# Side-chain replacements in a nanobody against Cas2

The target is the CRISPR-associated endoribonuclease Cas2 from an unclassified member of candidate division Zixibacteria.

Target sequence: MYYLVSYDIADNKQRGRAAKILDDYGSRVQKSVFEIAGLSDEMWKNCLARLNKYVKLGDEDSIRIYLMCETCRGKVQVIGKGPAPMESPDVIII

Starting nanobody, numbered sequentially along the chain: QVQLVESGGGLVQVGGSLRLSCVVSGSLFEFMDAGWYRQAPGKRREMVADISSEGTTKYAGSVKGRFTISRDNAKKTSYLQMNNVKPEDTGVYYCRLEFLREYWGQGTQVTVSS

The predicted pose of the binder on its target:
Amino acid sequence: MYYLVSYDIADNKQRGRAAKILDDYGSRVQKSVFEIAGLSDEMWKNCLARLNKYVKLGDEDSIRIYLMCETCRGKVQVIGKGPAPMESPDVIII
Amino acid sequence: QVQLVESGGGLVQVGGSLRLSCVVSGSLFEFMDAGWYRQAPGKRREMVADISSEGTTKYAGSVKGRFTISRDNAKKTSYLQMNNVKPEDTGVYYCRLEFLREYWGQGTQVTVSS
């Protein structure tokens, strides 16, 4: 399964906790954007459980999770500086 | 964009039974804590029952032994089974969810008649 996770969290402490947790499961590709690939269902559930345990969202905050299809993932383009899109779940992050 | 739709409210006779349902939109229900709260006219909203994402239940003393909270993660639904209802159970019943923040339904009226 491939996920793009983008968050908009105002509080620095809560934002830092979200980033720190997501860093254990995926790669940071922009300041508030992570790519997550190759997770089992169990690992994904664990990621969500940790976010729920340690992060509190304010009224204006959000986390967006996009399920990315395999074909769509292969068509991601990067303009400017940044890490290359993930090409294979077995190669990207663990 | 969590949306909650309560149903199952209405008129019920004293000693009767009623089942409330809360259907939740989105793919994250299995990670959410769920609950039911109620509010009678002129009173504060009070907890009735809670069920954690792990299945652990908690009840207000006034409903313990009469009400049962349950969940069906496949149907993304939280249930409140209300048995042996009493006049003091009359009120608006609200579905509550929590995942990173709180979510509330619009409420469903339960009226216990003699």

Every structure and effect described here comes from computational prediction, and none has been measured.

1. Is complex formation with the target predicted to be favoured or disfavoured by L28K/F99G? Disfavoured. In the parent, the best design so far, F99 of CDR3 lies against L48 and N52 on a target helix, while L28 of CDR1 only grazes L48. The candidate cannot be placed reliably on the target. Glycine removes the ring and loosens the backbone, a plausible cause, although the new lysine may contribute. The starting design remains the parent.

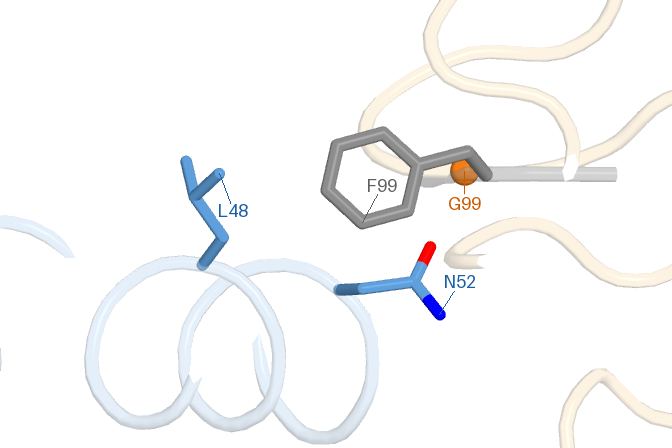
F99G beside target L48 and N52, with the old side chain gray, the new one orange and target residues blue, as in all the close-ups. These views use one predicted model apiece and draw its polar contacts as dashes; some don't hold up in repeat predictions, and the text doesn't count them.

2. How is the computed thermodynamic favourability of binding affected by E30D/F31L? It is essentially unaffected. In CDR1, the shorter D30 still forms the salt bridge that E30 makes with target K45. L31 keeps the phenylalanine's contact with target L48 but no longer packs against K45. Retaining both the charge pair and some hydrophobic contact seems to be enough here. Neither replacement is carried forward.

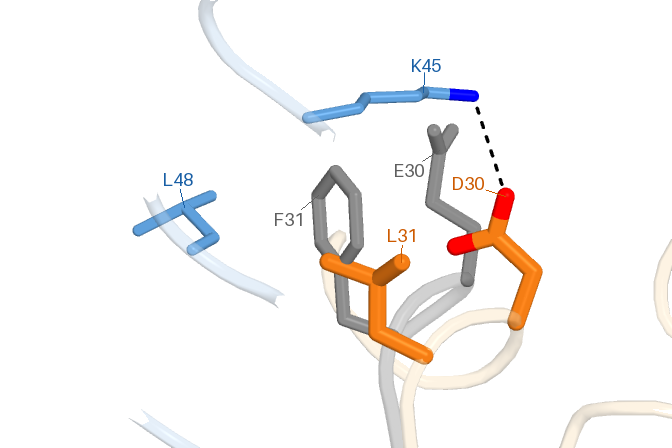
E30D and F31L with target K45 and L48.

3. Does F31Y/R101Y impair predicted binding to the target? No, it improves binding. Y31 covers target K45 and L48 much as phenylalanine does. The visible change is in CDR3, where R101 offers a hydrogen bond to the backbone of target D59. Y101 also hydrogen-bonds to D59, and it lays its ring along the target loop at L57, G58 and D59. That added packing may explain the gain, but the two tyrosines arrive together and neither can be credited alone. This candidate becomes the parent.

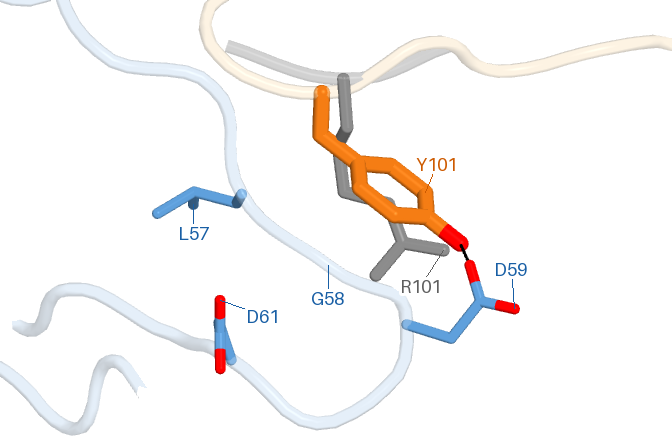
R101Y with target L57, G58, D59 and D61.

4. Would you keep the Y31H/F99H candidate or drop it? Drop it; predicted binding suffers badly. The parent's Y31 rests on target K45 and L48, and its F99 on L48 and N52. With histidine at both positions, no dependable binding arrangement emerges. Histidine is aromatic but smaller and more polar, so the pair probably makes a poor cover for the greasy side chain of L48.

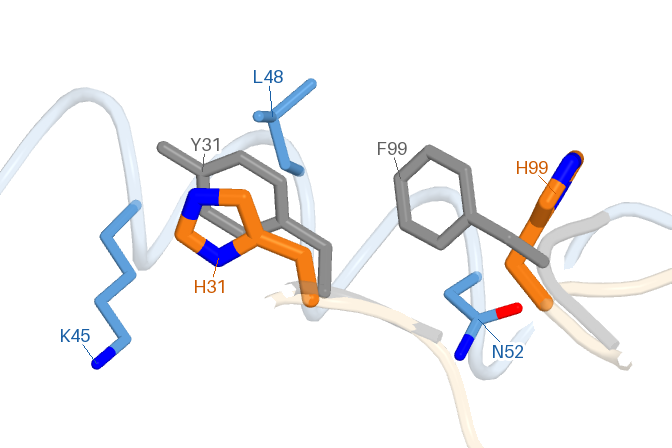
Y31H and F99H laid onto the parent's pose, with target K45, L48 and N52.

5. With S53T/L100M, is the binder expected to become less sticky toward the target? No, it stays about equally sticky. Position 53 in CDR2 makes no lasting contact as either serine or threonine. L100 in CDR3 nestles among target L51, N52, V55 and L57, and its backbone hydrogen-bonds to N52 and to the backbone of L57. The longer, flexible M100 preserves all of this and also reaches I63 on a target strand. The extra reach brings no clear benefit in this candidate, so the parent stands.

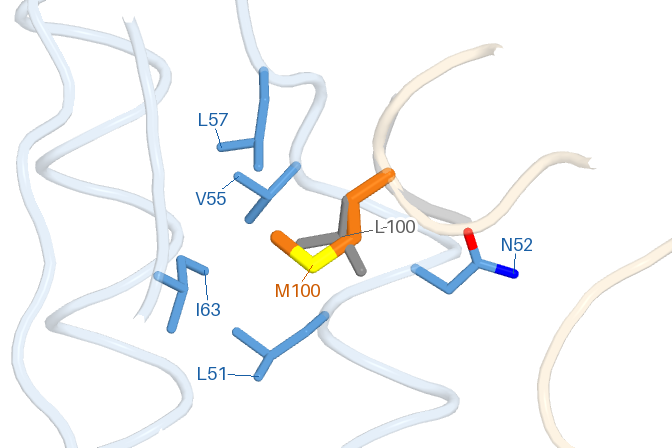
L100M among target L51, N52, V55, L57 and I63.

6. Is predicted binding gained or reduced with L100V/Y101L? Greatly reduced. The candidate has no trustworthy placement, so its contacts cannot be read. Valine is shorter than leucine and branches next to the backbone, which may suit neither the hydrophobic pocket around target L51, V55 and L57 nor the backbone hydrogen bonds beside it. L101, meanwhile, has no hydroxyl to offer target D59. Either loss could matter, and both replacements are discarded.

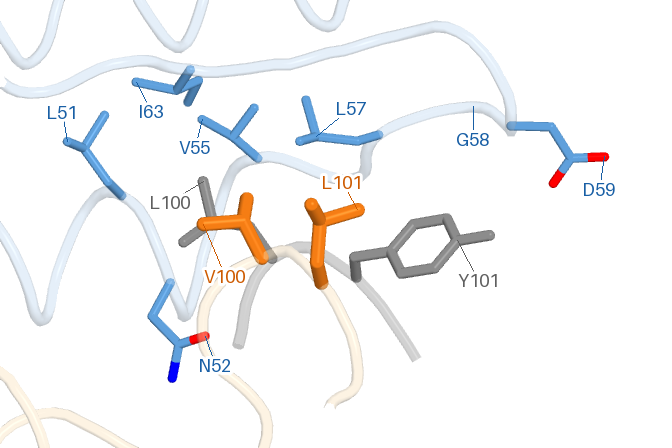
L100V and Y101L with target L51, N52, V55, L57, G58, D59 and I63.

7. Does the prediction favour or disfavour complex formation with F99L/L100M? It favours it. L99 gives up the phenylalanine's contact with target L48 but stays against N52. M100 trades packing on N52 for contact with target I63, keeping the rest of the pocket and its backbone hydrogen bonds. Elsewhere, binder D33 in CDR1 gains a hydrogen bond to N52, and Y101 loses its packing on target G58. Since L100M makes little difference alongside S53T, the smaller residue at 99, or the pairing itself, may let the loops settle better around N52. This is the new parent.

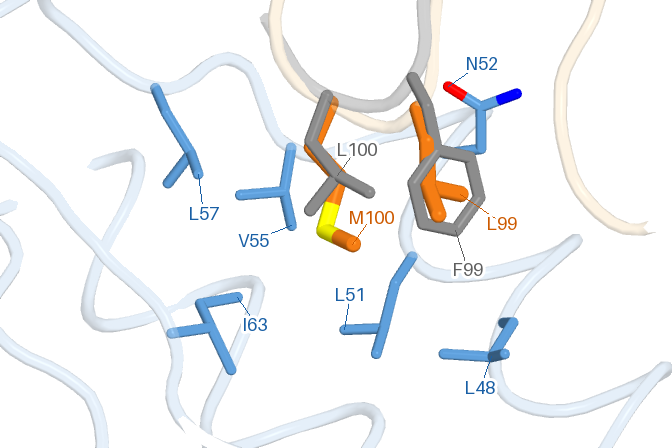
F99L and L100M with target L48, L51, N52, V55, L57 and I63.

8. What happens to the predicted favourability of binding with D33E/L99A? It goes down sharply. Both replacements alter residues that meet target N52, D33 through a hydrogen bond and L99 through packing. Glutamate carries the same charge farther out, perhaps too far, while alanine removes most of the leucine's surface. These remain inferences, because the modelled complex is too uncertain to inspect. The parent is retained.

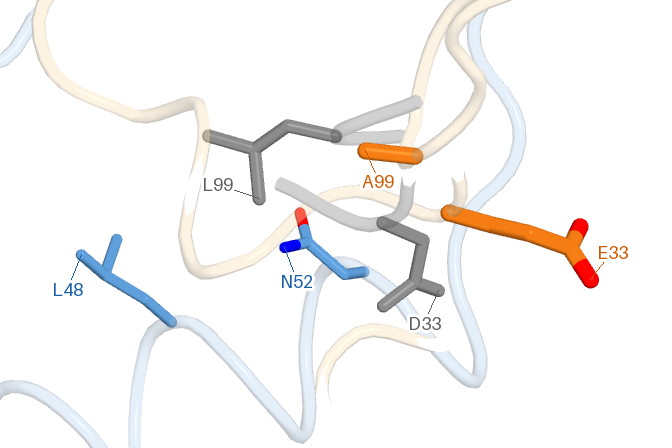
D33E and L99A near target L48 and N52.

9. Does Y31I/E54A impair binding in the model? Yes, severely. In the current parent, Y31 spreads across W44, K45 and L48 of the target helix, whereas I31 touches only L48. In CDR2, E54 merely brushes target A49, and A54 makes no steady contact. The shrunken footprint at 31 is the likelier cause, though it is not tested alone. Leucine is tolerated there in candidate 2, so the value of a ring may depend on the rest of the interface. The candidate is set aside.

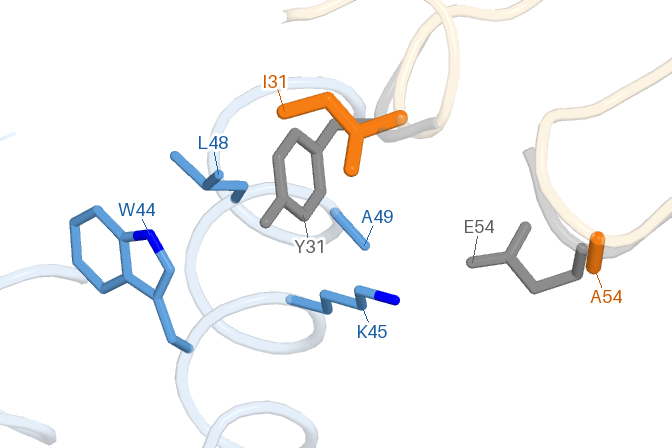
Y31I and E54A with target W44, K45, L48 and A49.

10. Would you keep or drop E30Y/D33L? Drop it; computed binding falls a long way. E30 is only in glancing contact with target K45 in this parent, while D33 hydrogen-bonds to target N52. The replacements strip both negative charges from this part of CDR1, and no convincing complex results. Leucine's side chain cannot form a hydrogen bond and a tyrosine at 30 cannot form a salt bridge, so lost polar pairing is a reasonable explanation.

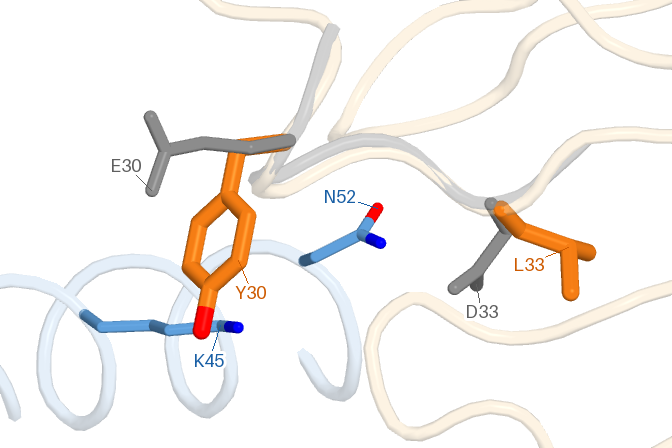
E30Y and D33L laid onto the parent's pose, with target K45 and N52.

11. Does L99Y/Y101K make the binder less sticky, according to the prediction? Yes, less sticky. Y99 packs against target L48 and N52 and hydrogen-bonds to the L48 backbone, and M100 regains contact with N52. However, binder D33 loses its hydrogen bond to N52. K101 only skims target L57, G58 and D59, giving up the tyrosine's packing and hydrogen bond without forming a salt bridge to D59. The losses apparently outweigh the new contacts, and the parent stays.

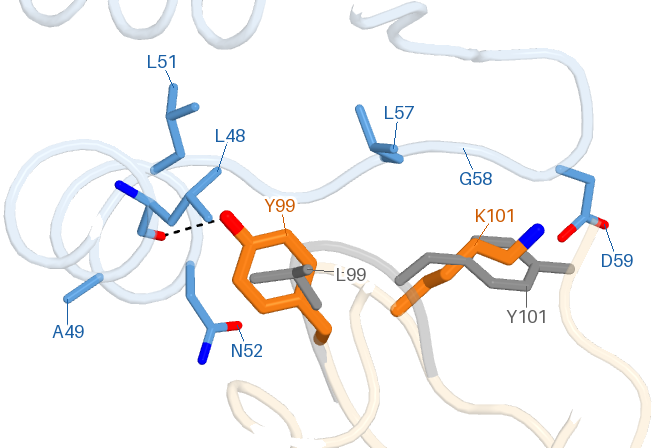
L99Y and Y101K with target L48, N52, L57, G58 and D59.

12. Is modelled binding gained or reduced with D33E/M100V? Reduced, and by a wide margin. The parent's M100 reaches target L51, V55, L57 and I63, a span that valine is unlikely to match, and the longer E33 may disturb the hydrogen bond to target N52. The candidate finds no reliable position on the target. Each replacement has already appeared in a much weaker prediction, always with a partner, so their shares remain unknown. Neither is kept.

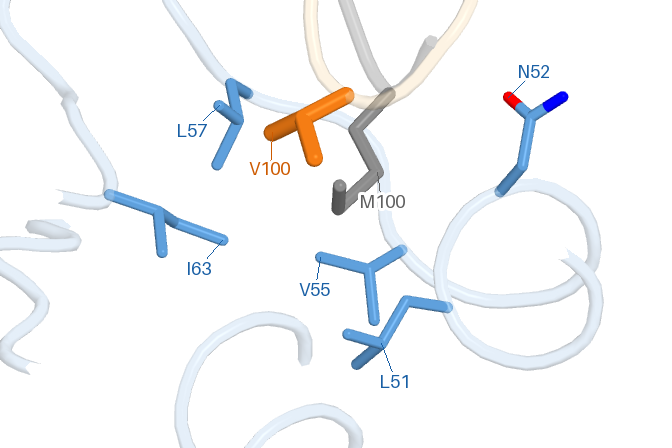
M100V laid onto the parent's pose, with target L51, N52, V55, L57 and I63.

13. Is complex formation expected to be favoured or disfavoured by L99R/M100V? Strongly disfavoured. Again the binding arrangement is unresolved. Arginine puts a long, charged side chain where leucine rests against target N52, and valine shortens the residue that fills the hydrophobic pocket. Valine at 100 has now fared badly with different partners, which casts suspicion on it without clearing R99. The parent is unchanged.

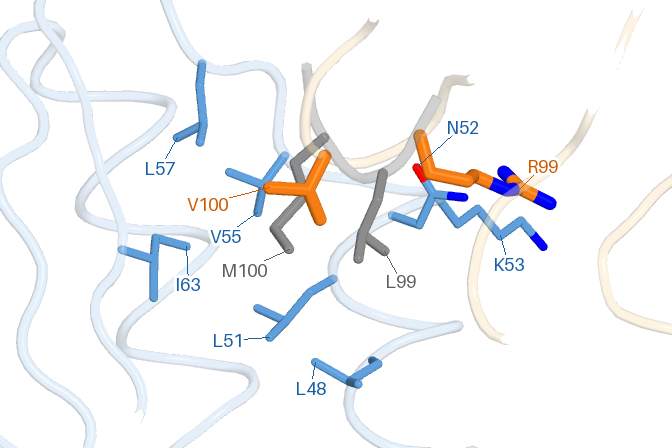
L99R and M100V laid onto the parent's pose, with target L48, L51, N52, V55, L57 and I63.

14. How does E54D/E98K affect the predicted favourability of binding? It goes up. E98 in CDR3 forms a salt bridge with target K56, so reversing its charge might seem costly. Yet K98 finds another partner in target N52, hydrogen-bonding to both its side chain and its backbone, with the lysine's own backbone also taking part. D54 loses the faint contact of E54 with target A49. The network around N52 is the most plausible source of the gain, although E54D is not separated from it. Both replacements pass into the parent.

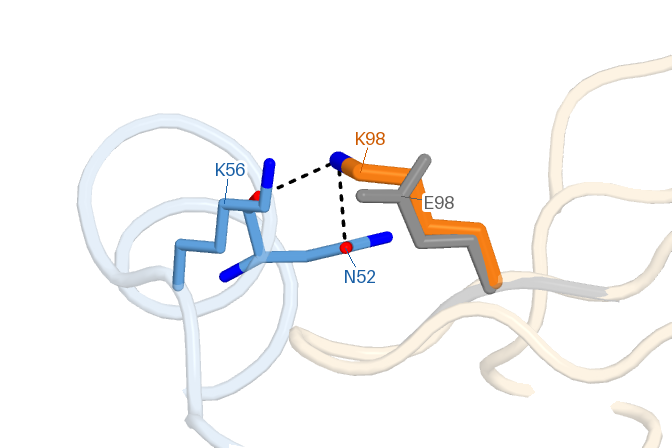
E98K with target N52 and K56.

15. Is binding predicted to be impaired by S52D/S53Y? No, it improves. Binder position 52 in CDR2 has no steady contact as serine or aspartate. S53 just grazes target K45, whereas Y53 packs against target A49. The small alanine leaves room on the helix for a broad ring, which probably extends the interface, though an indirect effect of D52 cannot be excluded. The candidate becomes the parent.

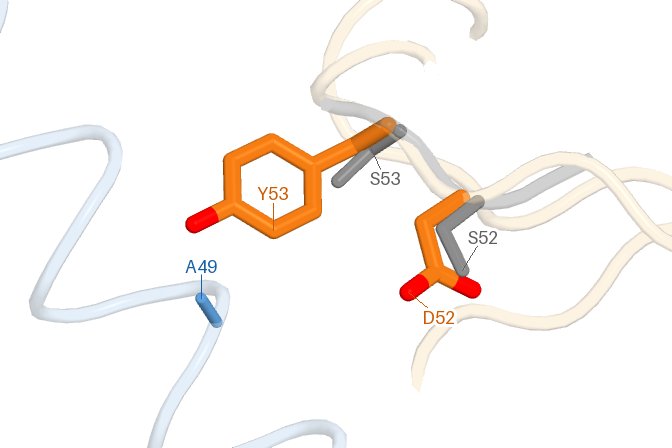
S52D and S53Y near target A49.

16. Would you keep the M100A/Y101R candidate or drop it? Drop it; expected binding suffers. A100 retains the backbone hydrogen bonds to target N52 and L57 and still touches L57, but leaves L51, V55 and I63 uncovered. R101, like the earlier lysine, makes only passing contact with target L57, G58 and D59. The backbone seems able to hold the loop in place while the side chains add strength. Since this candidate still docks and those with V100 do not dock reliably, valine's branching may matter as well as its length.

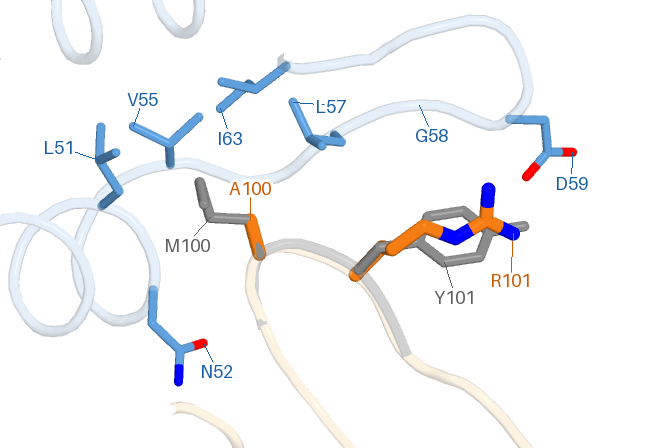
M100A and Y101R with target L51, N52, V55, L57, G58, D59 and I63.

17. With Y31L/Y53N, does the binder become less sticky in the prediction? Yes, far less sticky. L31 keeps target L48 but loses W44 and K45, and N53 no longer covers target A49. The hydrogen bond from the backbone of binder K98 to target N52 also disappears. Removing both rings probably leaves too little of the helix covered. Given the tolerance of L31 in candidate 2, the loss cannot be assigned to that replacement alone. The parent is kept.

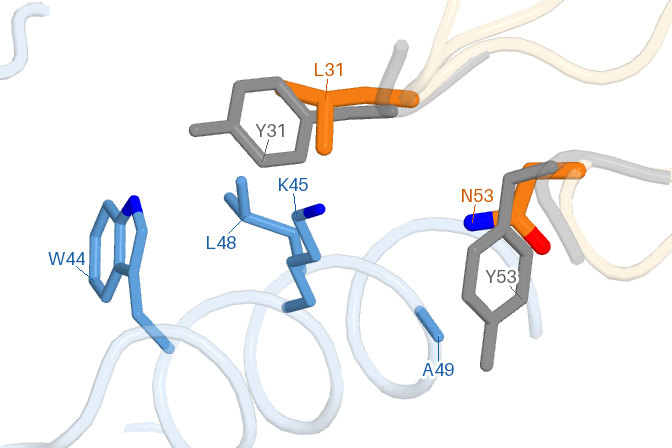
Y31L and Y53N with target W44, K45, L48 and A49.

The best design overall is candidate 15, which carries F31Y/S52D/S53Y/E54D/E98K/F99L/L100M/R101Y. Its predicted binding is far better than that of the starting nanobody, and its interface is modelled with confidence.

Final sequence: QVQLVESGGGLVQVGGSLRLSCVVSGSLFEYMDAGWYRQAPGKRREMVADIDYDGTTKYAGSVKGRFTISRDNAKKTSYLQMNNVKPEDTGVYYCRLKLMYEYWGQGTQVTVSS

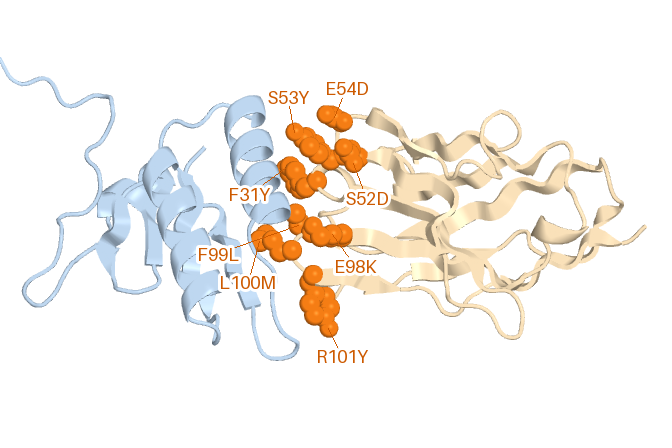
The whole final complex, with the target pale blue, the binder pale orange and the side chains that differ from the start shown as orange spheres.

The predictions favour a binder that covers the target helix from W44 to N52 and grips the loop that follows. Along the helix, they favour tyrosine at binder position 31 over W44, K45 and L48, tyrosine at 53 over A49, and an acidic residue at 30 facing K45. Target N52 is the polar hub, served by hydrogen bonds from D33, K98 and the backbone at 100, with a medium-sized hydrophobic residue, leucine, alongside at 99. Position 100 suits methionine or leucine in the pocket at target L51, V55 and L57, with methionine also reaching I63. Position 101 suits tyrosine, which both packs against L57 and hydrogen-bonds to D59.

The predictions discourage valine or alanine at 100, very small or charged residues at 99, lengthening D33 or removing its charge, and trading the tyrosines at 31, 53 and 101 for smaller or basic side chains. They also give no reason to insist on a salt bridge to target K56. Because every candidate changes a pair of residues, these preferences are firmest where the same pattern recurs with different partners.